Substitutions in an antibody Fv against groES

The surface this Fv covered on its target, a eukaryotic groES protein, combined an N-terminal loop with nearby strands and loops. It offered aliphatic side chains and accessible backbone groups, flanked by arginines and lysines.

Target sequence: MAKRLIPLLDRVLVEKIVAPTKSVGGIILPESAVSKINEAKVLAVGPGRRAAQNGDLIPMGVKVGDSVLLPDYGGQKVDLGDKDKELFLYSDQEILGVVESN

Starting Fv: VH: QVQLQQSGPRLVRPSQTLSLTCAISGDSIKKDFVGWSWIRQSPSRGLEWLGRTDFLFGWSDDYAVSVKSRITVNPDTSRNQFTLQLNSVTPEDTALYYCARQVQVGSYFSWYFDYWGQGTLVTVSS VL: QSALTQPASVSGSPGQSITISCTGTSSDFGGGTSVSWYQQHPDKAPKVLLYEVNKRPSGVSSRFSGSKSGNTASLTISGLQAEDQADYHCSSNTRNLESVFGGGTKLTVL

In silico complex, binder last:
């Protein structure tokens, strides 16, 4: 049974998108060519952090199911027992933006 | 359109197991950010959530503390349905039972029920 | 029962605004602000009116609005109509991911 992680405060659990190692047509791409995608799928979102001055909940900038752009550095790698997934925790403030499809 | 169709017996004897089925059409039971719940309603207790199953990290279950020792919610992916089993029933388990789709939005603690089954009145008596 | 607290009944005349409260603990709200509201007419399944405090699904009248301050959420129905006569339930999720409901509020339109 895989473990479940429930993010606290403003933390966000993401699954990094594993870039394909093959092009269309099956050619194996070098790792340097495939390592440029810093997009991730949001799997779980914490309830938010409280503002220091009045205790109000600071709204999260992301929601479950979003595609997000991550910085090149940072985040905490997480192992929940599924070795096929690249899972990371980021704070809401570390996430660069929501990538919209259309 | 998503529809939830309930089936199961309407009369159950005390100490037996209450079993209900909820068939899903217009959606897949194995869907990200979606859970499948059972809820019951009685005049004395109002609406009472019993349990949910969801597949985000593999099948995970959450059950209300009041029934946790007696309840199982089972998904059946081959039939696109889920079941409630409530063991060792008493007359206090007499209620109108609903299945519902429960959608996670926003944060991990943010769920709401967007589609409900038609309801099944289950009477527990001798 | 670990239910959210709602008034047992409220009443109003057509055209008025009414507000239904839903109070719990921080734990009942999962440390966040997520609240949903359901309308239930006699012999019908509940129907969602609001989610995430104040968001309306498609097809729900803008006469229904929501707010939350601290551990009290509110559903407001403006321009009260005879068809609004129903039971209203609030719901939230606890920090243990249990879903909880309020005791329900019977709205009578006079």
């Amino acid at each position: 049974m895989a473990k479940r992680l429930i993010p606290l405060l403003d933390r966000v659990l993401v699954e990094k998108i594993v870039a394909p190692t093959k092009s269309v047509g099956g050619i194996i791409l070098p790792e340097s060519a495939v390592s440029k995608i810093n997009e991730a799928k949001v799997l779980a979102v914490g309830p938010g952090r409280r503002a220091a001055q009045n205790g109000d909940l600071i709204p999260m900038g992301v929601k479950v199911g979003d595609s997000v752009l991550l910085p090149d550095y940072g985040g905490q790698k997480v192992d929940l027992g599924d070795k096929d997934k690249e899972l990371f925790l980021y704070s809401d403030q570390e996430i660069l933006g929501v990538v919209e499809s259309n | 359109q998503v529809q939830l169709q309930q089936s199961g017996p309407r009369l159950v004897r005390p100490s037996q197991t209450l079993s209900l089925t909820c068939a899903i059409s217009g959606d897949s039971i194995k869907k990200d950010f979606v859970g499948w719940s059972w809820i019951r309603q009685s005049p004395s207790r109002g609406l009472e959530w019993l349990g949910r199953t969801d597949f985000l990290f593999g099948w995970s279950d959450d059950y209300a503390v009041s029934v946790k020792s007696r309840i199982t919610v089972n998904p059946d992916t081959s039939r696109n349905q889920f079941t409630l089993q409530l063991n060792s029933v008493t007359p206090e388990d007499t209620a109108l039972y609903y299945c519902a789709r429960q959608v996670q939005v926003g944060s991990y603690f943010s769920w709401y029920f967007d589609y409900w089954g038609q309801g099944t009145l289950v009477t527990v008596s001798s | 029962q670990s239910a959210l607290t709602q008034p047992a009944s409220v009443s109003g005349s057509p055209g008025q605004s009414i507000t239904i409260s839903c109070t719990g603990t921080s734990s009942d709200f999962g440390g966040g602000t997520s609240v949903s509201w359901y309308q239930q007419h006699p012999d019908k399944a509940p129907k969602v009116l609001l989610y995430e405090v104040n968001k309306r699904p498609s097809g729900v009248s803008s006469r229904f609005s929501g707010s939350k301050s601290g551990n009290t959420a509110s559903l407001t129905i403006s321009g009260l109509q005879a068809e609004d006569q129903a039971d209203y339930h609030c719901s939230s999720n606890t920090r243990n991911l249990e879903s909880v409901f309020g005791g329900g509020t019977k709205l009578t339109v006079l």

All structures and outcomes here were computed rather than measured, so real binding may differ. Binder residues carry HC (heavy chain) or LC (light chain), and residues without a prefix belong to the target. Numbering runs sequentially along each chain, not by an antibody scheme.

At the start, CDR-H1 lay against Lys41, Leu43 and Val64, while CDR-H2 covered Arg4, Leu13, Leu43 and Leu80. CDR-H3 made backbone hydrogen bonds to Val45 and Val64, and the light chain reached Ile6 and Arg50. Each design was compared with the parent sequence, meaning the best one up to that point.

1. The HC Q104Y plus LC T33N variant seemed, in the prediction, to bind much less strongly than the parent sequence. HC Gln104 in CDR-H3 had rested against Val64, and LC Thr33 in CDR-L1 had grazed Leu57. The variant could not be placed reliably on the target. A bulky ring may have crowded the area around Val64, but the two substitutions were not tested separately.

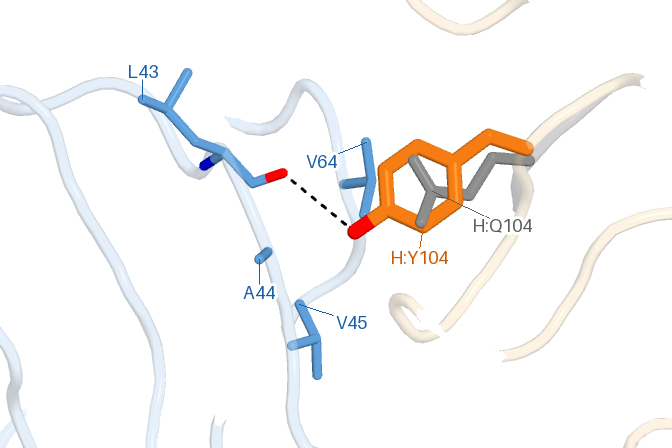
HC Q104Y near target Leu43, Val45 and Val64, with the old side chain gray, the new one orange and target residues blue. Dashes in these pictures mark polar contacts in a single prediction; the text counts only contacts that most of the models share.

2. With HC Q104F, LC G30I and LC G31D in place, predicted binding fell sharply. In CDR-L1, LC Gly30 had brushed Pro47, and the backbone of LC Gly31 had hydrogen-bonded to Arg50. Again no dependable complex emerged. Glycine allows backbone shapes that other residues resist, so the loop may have been strained, although another ring beside Val64 was equally suspect.

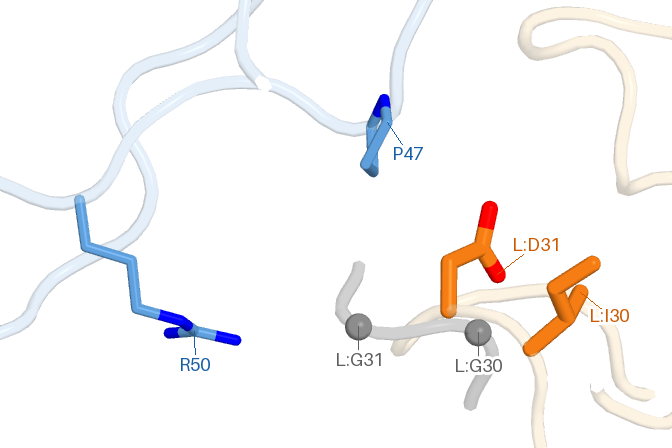
LC G31D and LC G30I beside target Pro47 and Arg50.

3. The HC D54G variant was predicted to bind less avidly than the parent sequence. HC Asp54 in CDR-H2 had made only marginal contact with Arg4, yet without it the binding geometry became uncertain. Possibly its negative charge helped accommodate the arginine, or glycine made the loop too flexible.

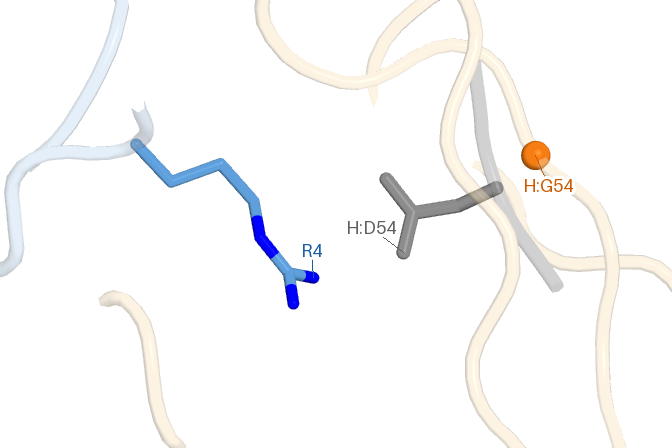
HC D54G next to target Arg4.

4. As modelled, HC S107T seemed to bind more strongly than the parent sequence. The CDR-H3 serine had contacted Val45, whereas threonine also reached Gly46 and Pro47. Its extra methyl group probably improved the fit while preserving the hydroxyl. HC Phe57 lost contact with Leu43, but the design came out ahead and became the parent sequence.

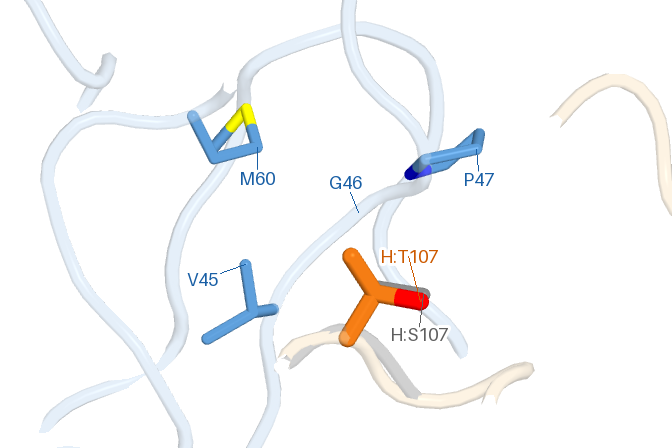
HC S107T with target Val45, Gly46, Pro47 and Met60.

5. With HC S60F in place, computed binding stayed about level. Serine at this CDR-H2 position had touched Arg4, and the ring extended over Ala2 and Lys3 too. HC Asp54 gained a salt bridge to Arg4 and HC Tyr108 reached Pro7, but HC Phe57 traded Arg4 and Leu13 for Leu43. The gains and losses may have cancelled, and the parent sequence was retained.

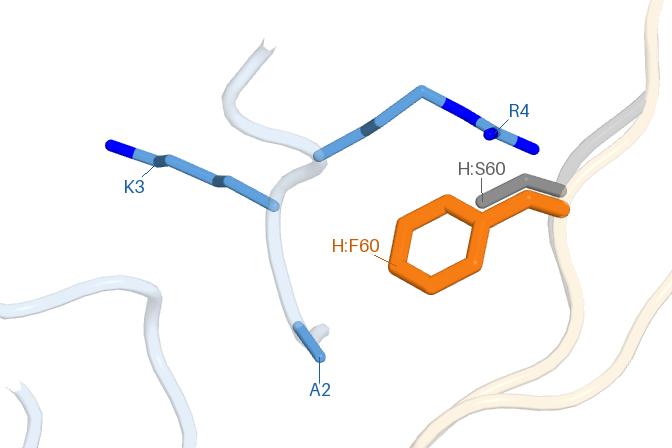
HC S60F alongside target Ala2, Lys3 and Arg4.

6. The variant carrying HC F57W, HC V105M and LC T33L was expected to bind less avidly than the parent sequence. In CDR-H2, tryptophan kept the contacts with Arg4 and Leu13 but exchanged Leu80 for Leu43. Arg4 lost HC Ser60 and gained a hydrogen bond from HC Tyr108. HC Met105 and LC Leu33 only skimmed Val64 and Leu57, respectively, like their predecessors. The larger ring may have fitted poorly, though its effect was not isolated.

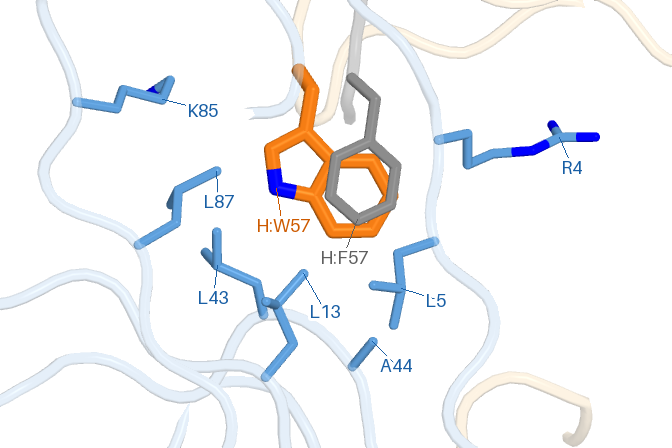
HC F57W among target Arg4, Leu13, Leu43, Lys85 and Leu87.

7. HC S60Y with HC Q104E appeared to bind less strongly in the prediction. The tyrosine covered Ala2 through Arg4 and hydrogen-bonded to the Lys3 backbone, and HC Asp54 paired with Arg4. HC Phe57 left Arg4 and picked up Leu43 and Lys85, while HC Thr107 lost Gly46. HC Glu104 still lay against Val64, where the cost of placing a charge on a nonpolar side chain may have outweighed the gains.

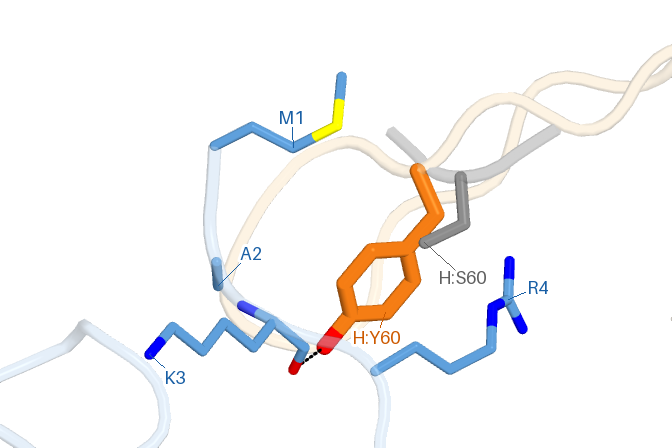
HC S60Y by target Met1, Ala2, Lys3 and Arg4.

8. With HC D54E, HC F57Y and HC S60F in place, predicted binding rose. The longer acid formed a salt bridge with Arg4, and HC Phe60 spanned Ala2 through Arg4. HC Tyr57 gave up Arg4, kept Leu13 and Leu80, and added Ala2, Lys3, Lys85 and Leu87. It also hydrogen-bonded to the backbone of Lys3 and Leu5, which a phenylalanine side chain cannot do. Since HC S60F alone had been neutral, the gain probably needed at least one of its companions. All three were carried forward.

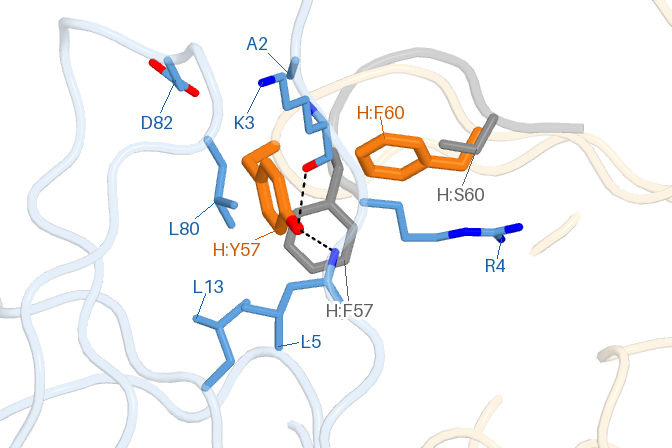
HC F57Y and HC S60F with target Ala2 through Leu5, Leu13, Leu80 and Asp82.

9. The HC D32E plus HC F60N variant was predicted to bind less avidly than the parent sequence. In CDR-H1, glutamate preserved the salt bridge that aspartate had made with Lys41. HC Asn60 held Arg4 but no longer covered Ala2 or Lys3. The HC Glu54 salt bridge also disappeared, and HC Tyr57 lost Ala2 while replacing HC Leu56 on Leu43. By now the ring at HC position 60 may have been supporting its neighbours.

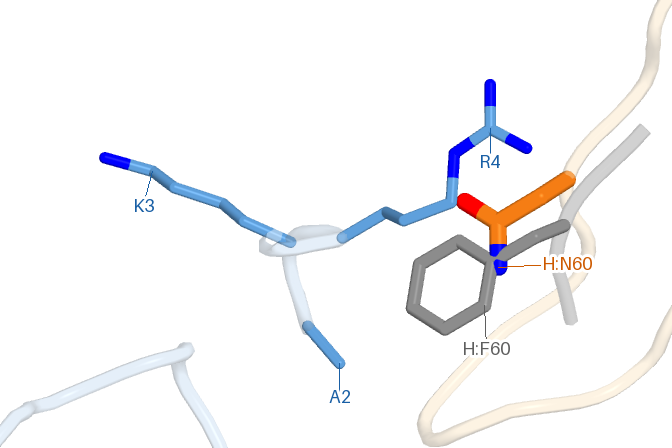
HC F60N near target Ala2, Lys3 and Arg4.

10. HC D32E with LC F29V seemed, as computed, to bind more strongly than the parent sequence. The Lys41 salt bridge persisted, and neither residue at LC position 29 touched the target consistently. The additions lay elsewhere: the backbones of HC Asp61 and LC Gly30 hydrogen-bonded to Arg4 and Arg50, respectively, and LC Arg95 met Pro47. The smaller valine may have let CDR-L1 settle differently, but neither substitution was tested alone. Both entered the parent sequence.

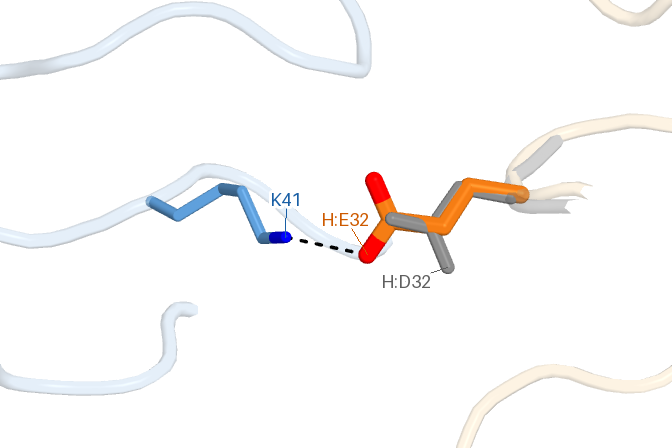
HC D32E opposite target Lys41.

11. With HC F33I and HC E54R in place, modelled binding dropped steeply. HC Phe33 in CDR-H1 had covered Leu43, Val64 and Gly65, whereas isoleucine reached only Val64. HC Arg54 made no lasting contact, so the salt bridge to Arg4 was gone, as was that residue's hydrogen bond with HC Tyr108. LC Leu97 moved from Ile6 to Arg4, and HC Thr107 regained Pro47. Thinner packing and repulsion between arginines could both have contributed.

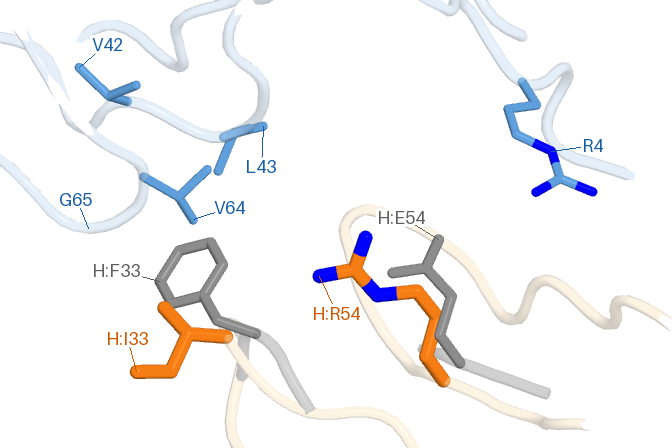
HC F33I and HC E54R with target Arg4, Leu43, Val64 and Gly65.

12. The HC F60M, HC G106R and HC F109Y variant was expected to bind less avidly than the parent sequence. Methionine lost Lys3, and HC Tyr109 in CDR-H3 kept Pro47 but lost Ile6. HC Arg106 retained the backbone bond to Val64 and lay against the similarly charged Lys63, while HC Arg52 came close to Arg4. HC Trp59 gained a backbone bond to Ala2, but the contacts added in design 10 vanished. Lost packing and neighbouring positive charges were both plausible causes.

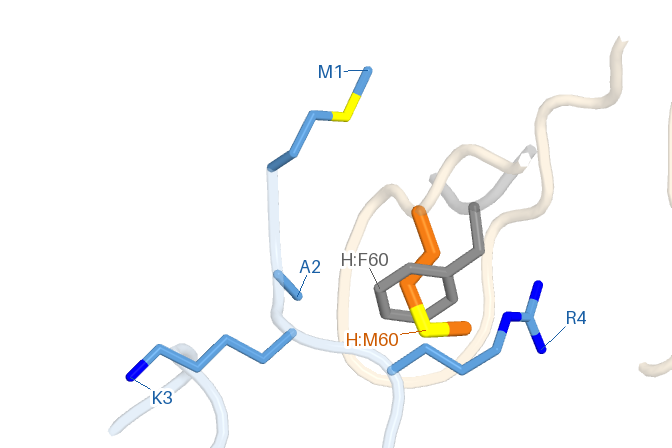
HC F60M beside target Met1 through Arg4.

13. In the prediction, HC F33Y with HC Q104V seemed to bind less strongly than the parent sequence. Tyrosine kept the old ring's contacts, added Lys41 and Val42, and hydrogen-bonded to the Val42 backbone. Valine still touched Val64. However, HC Tyr57 lost its packing against Ala2 and Lys3 as it gained Leu43, and HC Asp61 lost its bond to Arg4. Extra contact on the strand may have come at the expense of the target's N-terminal loop.

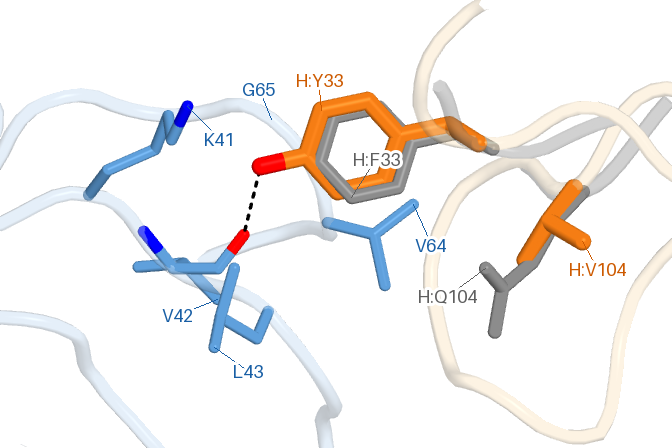
HC F33Y and HC Q104V near target Lys41, Val42, Leu43, Val64 and Gly65.

14. With HC E54Y and HC Y57F in place, predicted binding fell. HC Tyr54 offered Arg4 a hydrogen bond instead of a salt bridge, and the HC Asp61 bond was lost. HC Phe57 lay against Leu43, Leu80, Lys85 and Leu87, having lost Ala2, Leu13, Asp82 and the bonds to Lys3 and Leu5. This suggested that the hydroxyl had anchored the ring, although the missing charge could also explain the decline.

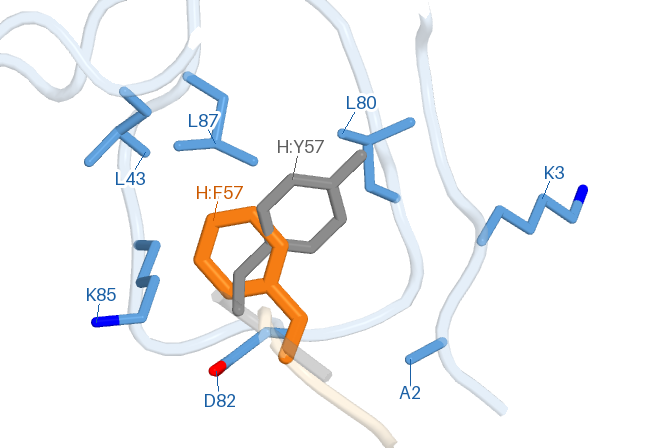
HC Y57F among target Ala2, Lys3, Leu43, Leu80, Lys85 and Leu87.

15. The LC S26D variant was predicted to bind about as well as the parent sequence. Serine and aspartate alike only grazed Arg50 from CDR-L1, and no salt bridge formed. The acid was probably too peripheral to matter, and it was not kept.

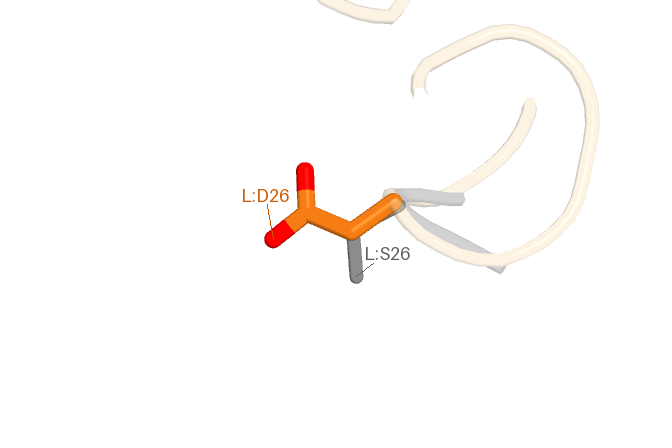
LC S26D, with no target residue near enough to be drawn.

16. The HC F33S, HC F60D and LC G30Q variant appeared, as modelled, to bind far less strongly than the parent sequence. It removed the rings covering Leu43, Val64 and Gly65 and Ala2 through Arg4, along with the glycine whose backbone bonded to Arg50. No trustworthy arrangement of the complex resulted, so lost packing and a disturbed CDR-L1 remained conjectures.

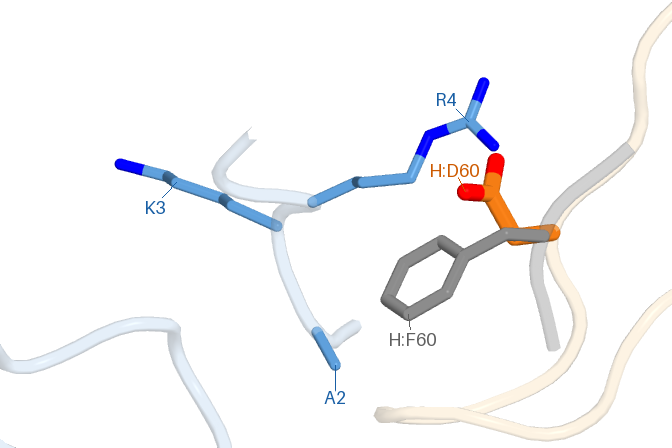
HC F60D near target Ala2, Lys3 and Arg4, with the variant overlaid on the parent's pose.

17. With HC Y57L, HC Y108N and LC L97P in place, computed binding fell. HC Leu57 touched only Leu43, Lys85 and Leu87 and made no hydrogen bonds to the target. HC Asn108 in CDR-H3 kept Ala44 and the backbone bond to Val45, even adding a side-chain bond there, but lost Arg4 and Ile6. LC Pro97 in CDR-L3 also let go of Ile6, and Arg4 lost its bonds with HC Glu54 and HC Asp61. This broad retreat from the target's N-terminal loop probably explained the result.

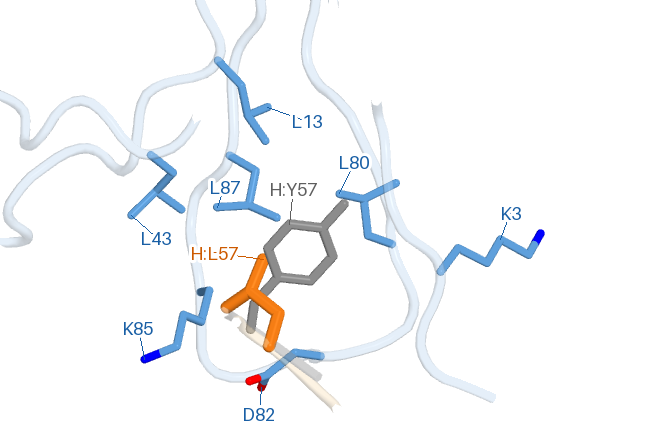
HC Y57L with target Lys3, Leu13, Leu43, Leu80, Lys85 and Leu87.

The best overall was design 10: VH: QVQLQQSGPRLVRPSQTLSLTCAISGDSIKKEFVGWSWIRQSPSRGLEWLGRTEFLYGWFDDYAVSVKSRITVNPDTSRNQFTLQLNSVTPEDTALYYCARQVQVGTYFSWYFDYWGQGTLVTVSS VL: QSALTQPASVSGSPGQSITISCTGTSSDVGGGTSVSWYQQHPDKAPKVLLYEVNKRPSGVSSRFSGSKSGNTASLTISGLQAEDQADYHCSSNTRNLESVFGGGTKLTVL

It carried HC D32E, HC D54E, HC F57Y, HC S60F, HC S107T and LC F29V. Its interface was confidently modelled, and it was predicted to bind far better than the starting Fv.

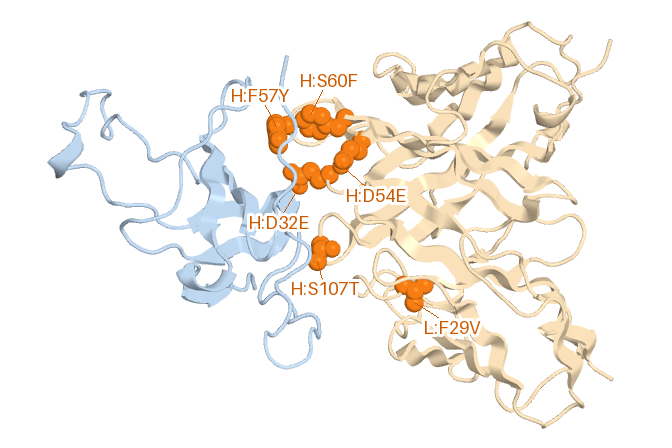
The final complex, with the target pale blue, the binder pale orange and side chains that differ from the start as orange spheres.

Taken together, the predictions favored a binder that held the target's N-terminal loop and the adjacent hydrophobic surface at once. That meant tyrosine at HC 57, packing among leucines while bonding to backbone, and acids facing Arg4 (HC 54 and HC 62) and Lys41 (HC 32). Phenylalanine suited HC 33 and, in the final CDR-H2, HC 60. Threonine at HC 107, beside Val45 and Gly46, was the only improvement traced to a single substitution, while valine at LC 29 may have helped indirectly. The best design also kept HC Tyr108, HC Phe109 and LC Leu97 around Ile6, and the CDR-H3 backbone bonds to Val45 and Val64.

The predictions disfavored removing the acid at HC 54, shrinking the interface rings, and replacing HC Gln104 or the glycines at LC 30 and LC 31, although most of that evidence came from combined substitutions. New contacts tended not to help when others around the target's N-terminal loop were lost in exchange.